# Tuning a nanobody against a ribonuclease P protein

Target, the ribonuclease P protein component from Cyanophyceae: MSLARQYRLRSPKAFTQVYRAGKRAGARCLAIKALKLPEQAQSGCSGSRFGISISRKVSKKAVVRNRIKRQIRAALRSLLPQVQAGWQVVISVRSAGAACQYDEFLRELEKLLAKLEVIDGRP

Starting nanobody: QVQLVESGGGLVQAGGSLRLACIASGRTESIFSMAWFRQAPGKEREFVAAIRWGTDETYYGESVKGRFTISRDNAKNTVYLQMNRLKPEDTAVYFCAARKEFLFDVSDKEDYDFWGQGTQVTVSS

Backbone model:
Amino acid sequence: MSLARQYRLRSPKAFTQVYRAGKRAGARCLAIKALKLPEQAQSGCSGSRFGISISRKVSKKAVVRNRIKRQIRAALRSLLPQVQAGWQVVISVRSAGAACQYDEFLRELEKLLAKLEVIDGRP
Amino acid sequence: QVQLVESGGGLVQAGGSLRLACIASGRTESIFSMAWFRQAPGKEREFVAAIRWGTDETYYGESVKGRFTISRDNAKNTVYLQMNRLKPEDTAVYFCAARKEFLFDVSDKEDYDFWGQGTQVTVSS
Repeated sequence: MSLARQYRLRSPKAFTQVYRAGKRAGARCLAIKALKLPEQAQSGCSGSRFGISISRKVSKKAVVRNRIKRQIRAALRSLLPQVQAGWQVVISVRSAGAACQYDEFLRELEKLLAKLEVIDGRP
Repeated sequence: QVQLVESGGGLVQAGGSLRLACIASGRTESIFSMAWFRQAPGKEREFVAAIRWGTDETYYGESVKGRFTISRDNAKNTVYLQMNRLKPEDTAVYFCAARKEFLFDVSDKEDYDFWGQGTQVTVSS
């Protein structure tokens, strides 16, 4: 159920650029920032990339934070067929996210990503 | 898996300057930010300054803004804290910290995973 490595945002520079310049949308469990790469910069990319940000304030236990990351990655995997090319997305877990379940993460990601046009609005 | 070593502390008169250095070693490839915190006797460890990896954006605690400058040398995995116009109130043990998680807030000590041993800065009046 893991998100393939090619869809993961890994570079500290990329995270910071999305944080600085990305468009924002938020919900109860999650917030996202999304940055569309210029078409020229996309020529070497296979697709869009996602990063997850979760503070120890959400949970001090690494096992809990890792479980939340796994659930978010599983939800992203189910949405991948709808994801448009060339996006860099940072998903931040809000404090309420500690109590959220897979179904809530999926619903929020679908809504937030559609709002920012990272996915088309169709199933 | 990341080791941090501070240097540059010492005794200086009020109005003087010191430059602290923090060298990161080990598995440093995914560091997202590095920061300086300080702790005076009997007080909580407080945020001094931070720098984000990649863009070199800098952040400062209110009590040091305008006097302290954080910077880094990318080739040496080293972060510096230039401390100017030092006051007796700046007397503390200064700690370098690093984290491998991207987070919006750079100033929360609870979010840093790796810490140095600290270096003493003493500012005499």

Residues are numbered sequentially along each chain, not by an antibody scheme. The target site combined a helical face (P12, F15, T16, Y19, R20) with S53, I54, S55 and the basic R56, K57 and K69. The nanobody's CDR1 and CDR2 met the helical face, while CDR3 reached across both regions. All structures and outcomes here came from computational prediction, with nothing measured in an assay.

Each round mutated the incumbent, the best nanobody so far.

## Round 1: F104L and D111E

Versus the starting design, this variant was predicted to be the stronger binder, and it became the incumbent. In CDR3, L104 packed on target Y19 as phenylalanine had. The longer E111 kept its hydrogen bonds to target S55 and the R56 backbone and added packing on S55. That reach may have helped, although nanobody E101 lost a hydrogen bond to target I54 and L103 left S55.

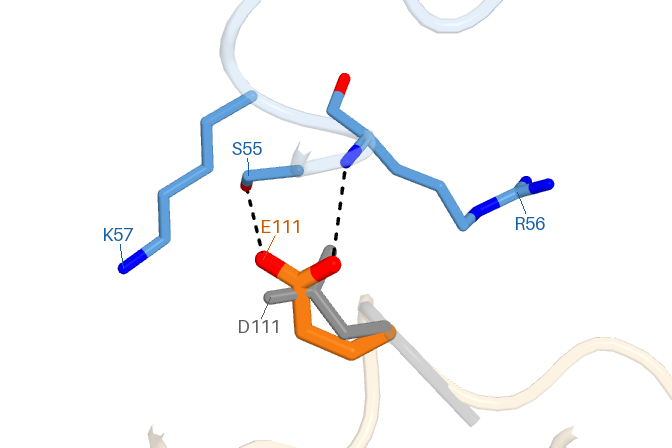
D111E beside target S55, R56 and K57, with the old side chain gray, the new one orange and target residues blue. These views use one predicted model apiece and draw its polar contacts as dashes; a bond that most other predictions lack is treated as absent in the text.

## Round 2: F32V and Y59E

The predicted effect on binding was unfavorable, and the pair was dropped. F32 in CDR1 had packed on target P12 and F15, whereas Y59 in CDR2 only grazed target R20. The variant had no reliable pose. Valine may have been too short, but the mutations were not separated.

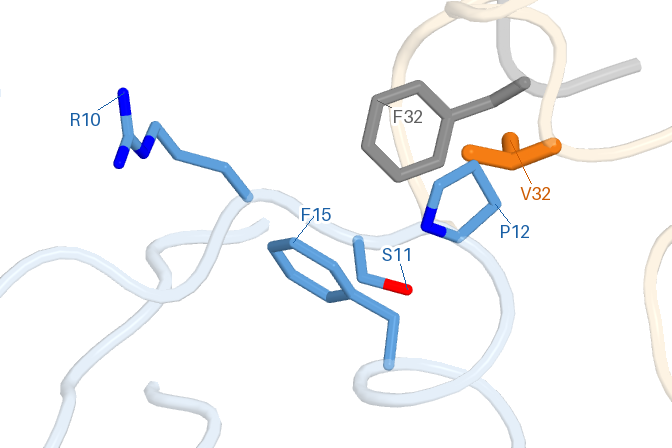
F32V beside target P12 and F15.

## Round 3: R99G and E101W

This variant was expected to bind far less strongly and was discarded. In CDR3, R99 had hydrogen-bonded to the target's I54 backbone, and E101 had formed a salt bridge with target K69. Neither glycine nor tryptophan could reproduce those interactions, which may explain why no dependable pose emerged.

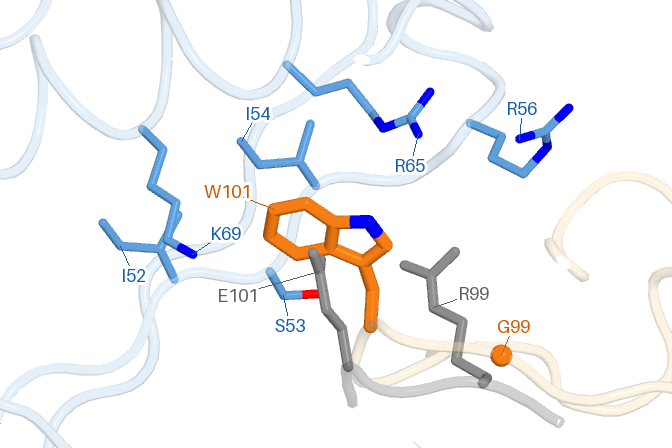
R99G and E101W near target I54, R56 and K69.

## Round 4: T55Y and F102A

Against the incumbent, this was modelled as a far weaker binder and was rejected. T55 in CDR2 had packed on target T16, and F102 in CDR3 on target F15 and Y19. With the pose uncertain, either crowding by tyrosine or a gap left by alanine could have been responsible.

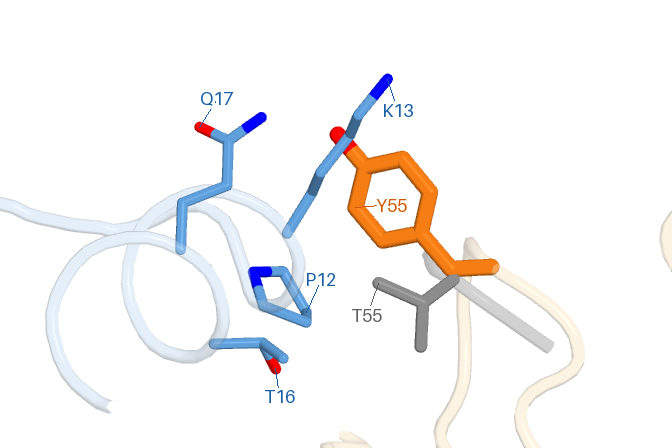
T55Y near target K13 and T16, with the variant laid onto the incumbent's pose.

## Round 5: L104F and E110D

The computed effect on binding was about neutral, so the incumbent stayed. F104 packed on target Y19 as leucine had. The shorter D110 kept its backbone hydrogen bond to target R56 but lost a salt bridge with target K60, while nanobody F102 gained packing on target T16. These changes may have been minor or offsetting.

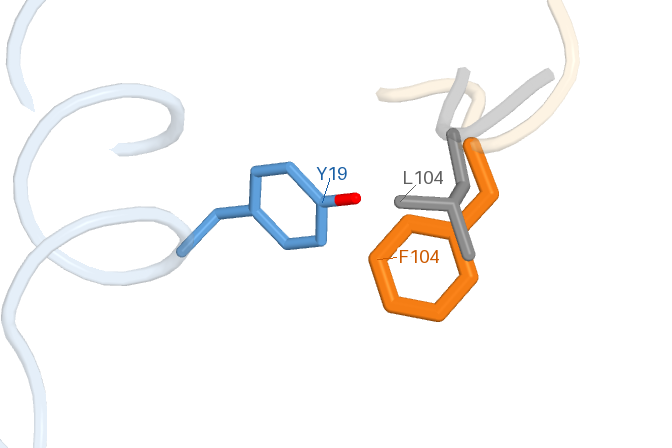
L104F beside target Y19.

## Round 6: F32L

The F32L variant was predicted to bind less strongly and was set aside. It could not be placed with confidence. Leucine preserved hydrophobicity, so this single mutation suggested that target P12 and F15 favored the size or flat shape of phenylalanine.

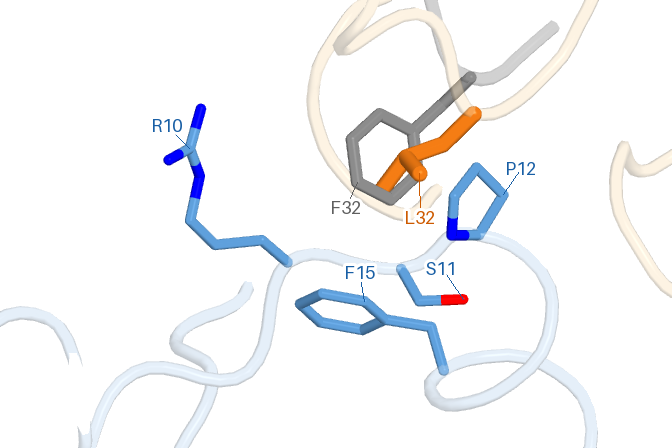
F32L beside target P12 and F15.

## Round 7: Y59T and F102L

Versus the incumbent, this variant was a far weaker binder in the model and was dropped. Its pose was unresolved. Y59 had only brushed target R20, so removing the F102 ring from target F15 and Y19 seemed the likelier cause, though it was not tested alone.

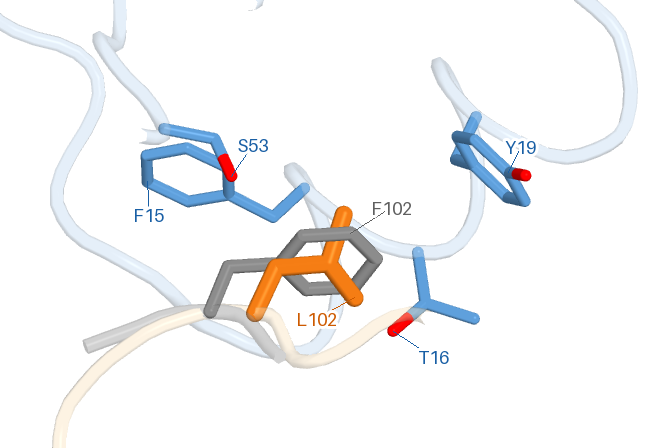
F102L among target F15, T16, Y19 and S53.

## Round 8: E101K and D113Y

The predicted effect was strongly unfavorable for binding, and the incumbent remained. These CDR3 acids had formed salt bridges, E101 with target K69 and D113 with target R56. No trustworthy pose was found. Removing both acids and adding a positive charge plausibly suited this basic surface poorly.

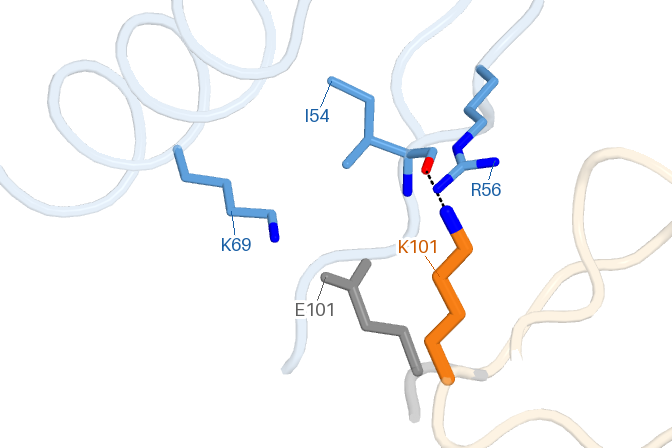
E101K near target I54, R56 and K69.

## Round 9: E57Y

The E57Y variant was expected to bind far more strongly and became the incumbent. In CDR2, glutamate had packed on target R20 and formed a salt bridge with it. Tyrosine kept the packing, hydrogen-bonded to R20 and also covered target T16. The broader contact of a polar aromatic side chain apparently outweighed the lost charge pair.

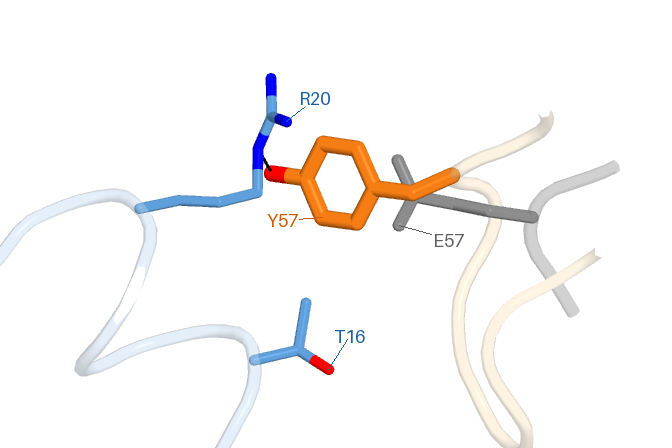
E57Y beside target T16 and R20.

## Round 10: T55V and L104Y

Compared with the incumbent, this was the weaker predicted binder and was not kept. V55 packed on target K13 and T16 as threonine had, and Y104 still packed on target Y19. The contacts did not explain the decline.

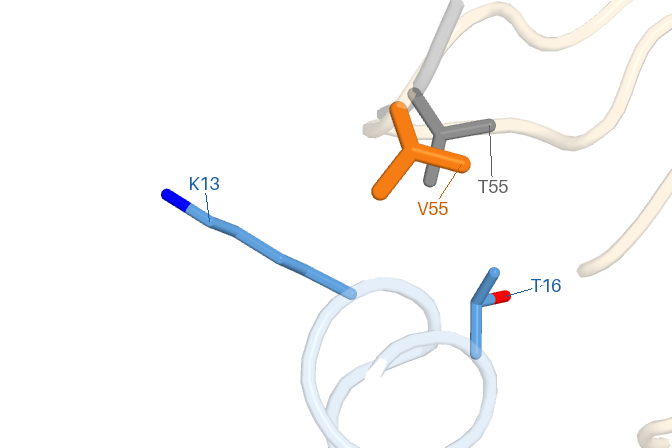
T55V beside target K13 and T16.

## Round 11: L104Y and Y112K

The modelled effect on binding was favorable, and both mutations were carried forward. Y104 remained on target Y19. In CDR3, Y112 had scarcely reached target R56, whereas K112 made a backbone hydrogen bond to it, and nanobody L103 regained packing on target S55. Because the new bond used the backbone, a better loop position seemed a likelier explanation than lysine's charge, although neither mutation was isolated.

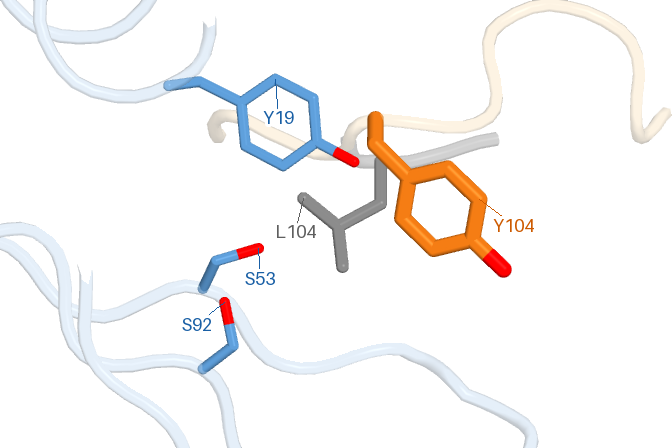
L104Y near target Y19, S53 and S92.

## Round 12: E110D

The E110D variant was predicted to bind about as strongly, and the incumbent kept E110. Either acid made the backbone hydrogen bond to target R56, so side-chain length apparently mattered little, consistent with round 5.

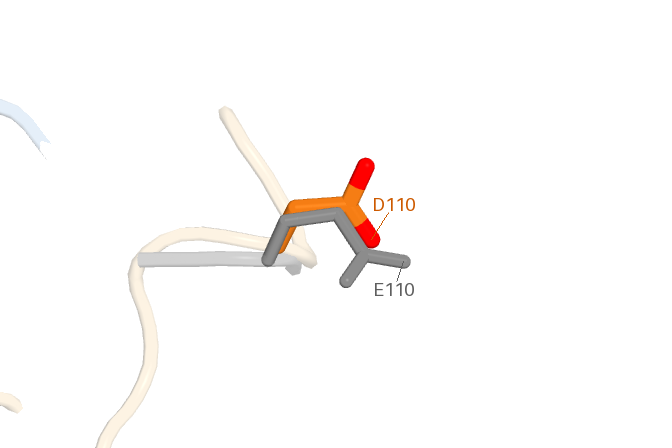
E110D, with no target residue close enough to be drawn.

## Round 13: F102Y and D113V

Versus the incumbent, this variant was computed to be a far weaker binder and was discarded. F102 had packed on target F15 and Y19 and made a backbone hydrogen bond to target S53, while D113 had paired with target R56. Without a reliable pose, a poorly accommodated hydroxyl and a lost salt bridge both remained possible causes.

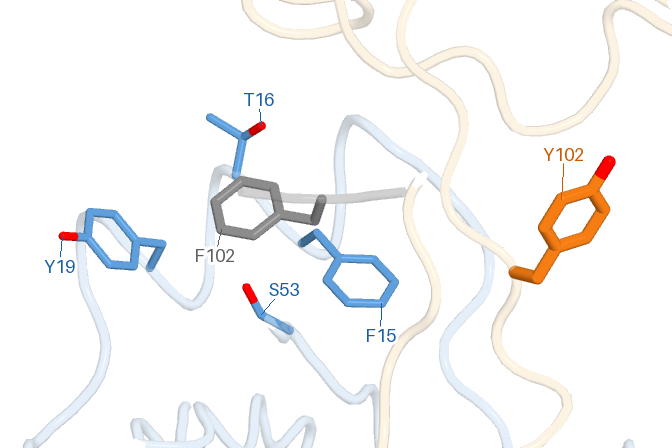
F102Y near target F15, T16, Y19 and S53, with the variant laid onto the incumbent's pose.

## Round 14: F32G

The predicted effect on binding was strongly unfavorable, and F32 was retained. Glycine left no side chain to pack on target P12 and F15, and the pose became uncertain. Together with the valine and leucine variants, this suggested a need for a large ring here.

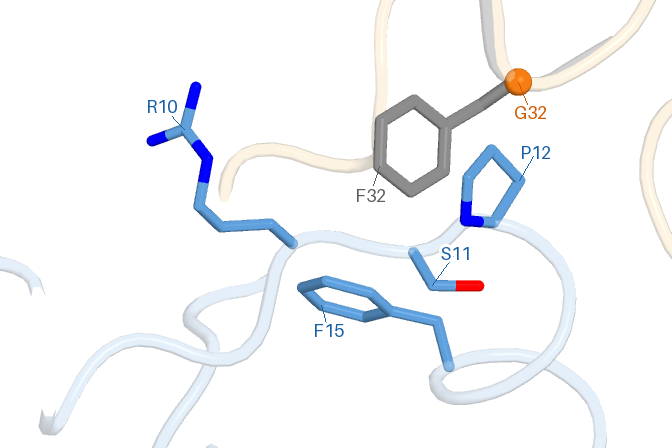
F32G near target P12 and F15, with the variant laid onto the incumbent's pose.

## Round 15: W53S and T55V

This variant was expected to bind far less strongly and was rejected. In CDR2, W53 had lightly touched target P12 and K13, and T55 had packed on target T16. No convincing pose emerged. T55V had also appeared in round 10's smaller decline, so it may have contributed, and tryptophan may have supported the loop's shape.

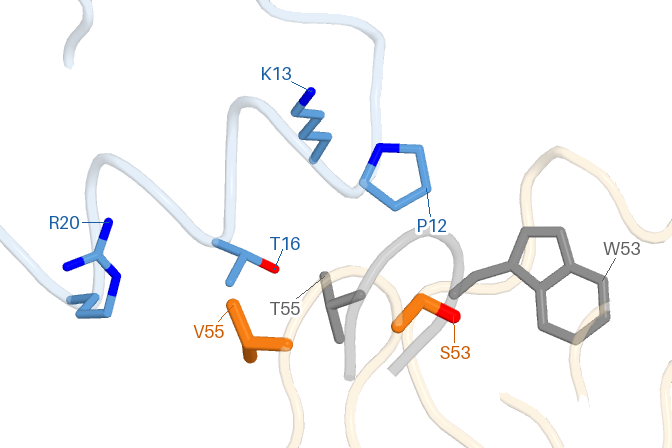
W53S and T55V near target P12, K13, T16 and R20.

## Round 16: Y57E and K112Y

Against the incumbent, this double reversion was a far weaker predicted binder and was dropped. E57 restored the salt bridge with target R20 but left T16, and Y112 lost the backbone hydrogen bond to target R56. Nanobody L103 left target S55, and E111 lost packing and a backbone hydrogen bond with R56. A new hydrogen bond from Y104 to target S92 apparently did not compensate.

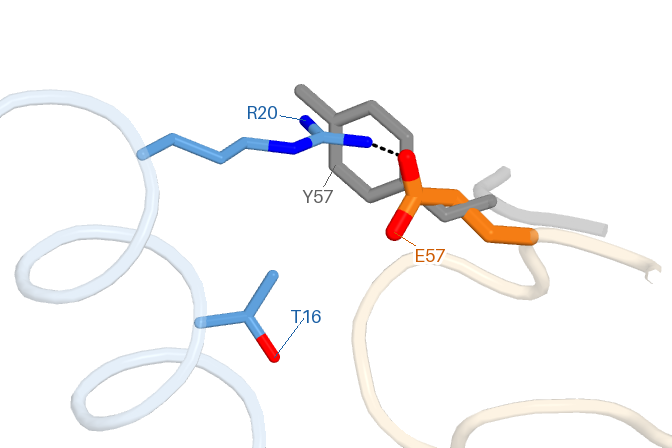
Y57E beside target T16 and R20.

## The final design

The best design overall came from round 11: QVQLVESGGGLVQAGGSLRLACIASGRTESIFSMAWFRQAPGKEREFVAAIRWGTDYTYYGESVKGRFTISRDNAKNTVYLQMNRLKPEDTAVYFCAARKEFLYDVSDKEEKDFWGQGTQVTVSS

It differed from the start by E57Y, F104Y, D111E and Y112K, and was predicted to bind far more strongly, with a confidently modelled interface.

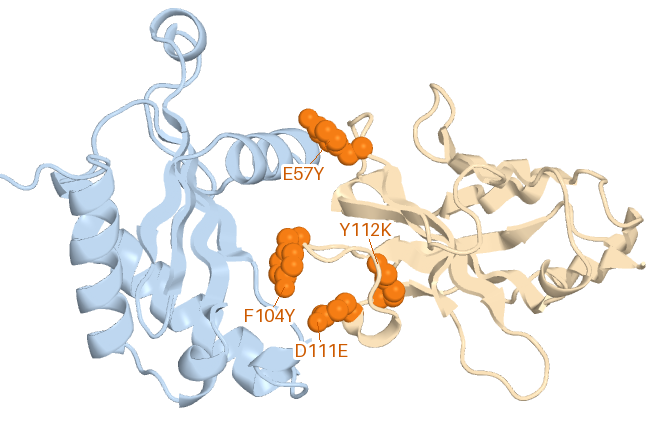
The whole final complex, with the target pale blue, the nanobody pale orange and the side chains that differ from the start as orange spheres.

## What the target favored

On the helical face, the predictions favored aromatic side chains: nanobody F32 against target P12 and F15, F102 against F15 and Y19, and Y57 across T16 and R20. Single mutations supported F32 and Y57, whereas F102 was only changed in pairs. Position 104 accepted leucine, phenylalanine or tyrosine against target Y19.

On the basic side, they favored keeping nanobody E101, D108 and D113 opposite target K69, K57 and R56, respectively, although D108 was never varied. The preferred CDR3 also held the target's I54 backbone through R99, S55 through L103 and E111, and R56 through backbone hydrogen bonds from residues 110 to 112. Either acid served at 110.

The predictions argued against shrinking F32 or returning glutamate to position 57. Less decisively, since the evidence came from paired mutations, they discouraged replacing W53, T55, R99 or F102, or removing the acids at 101 and 113.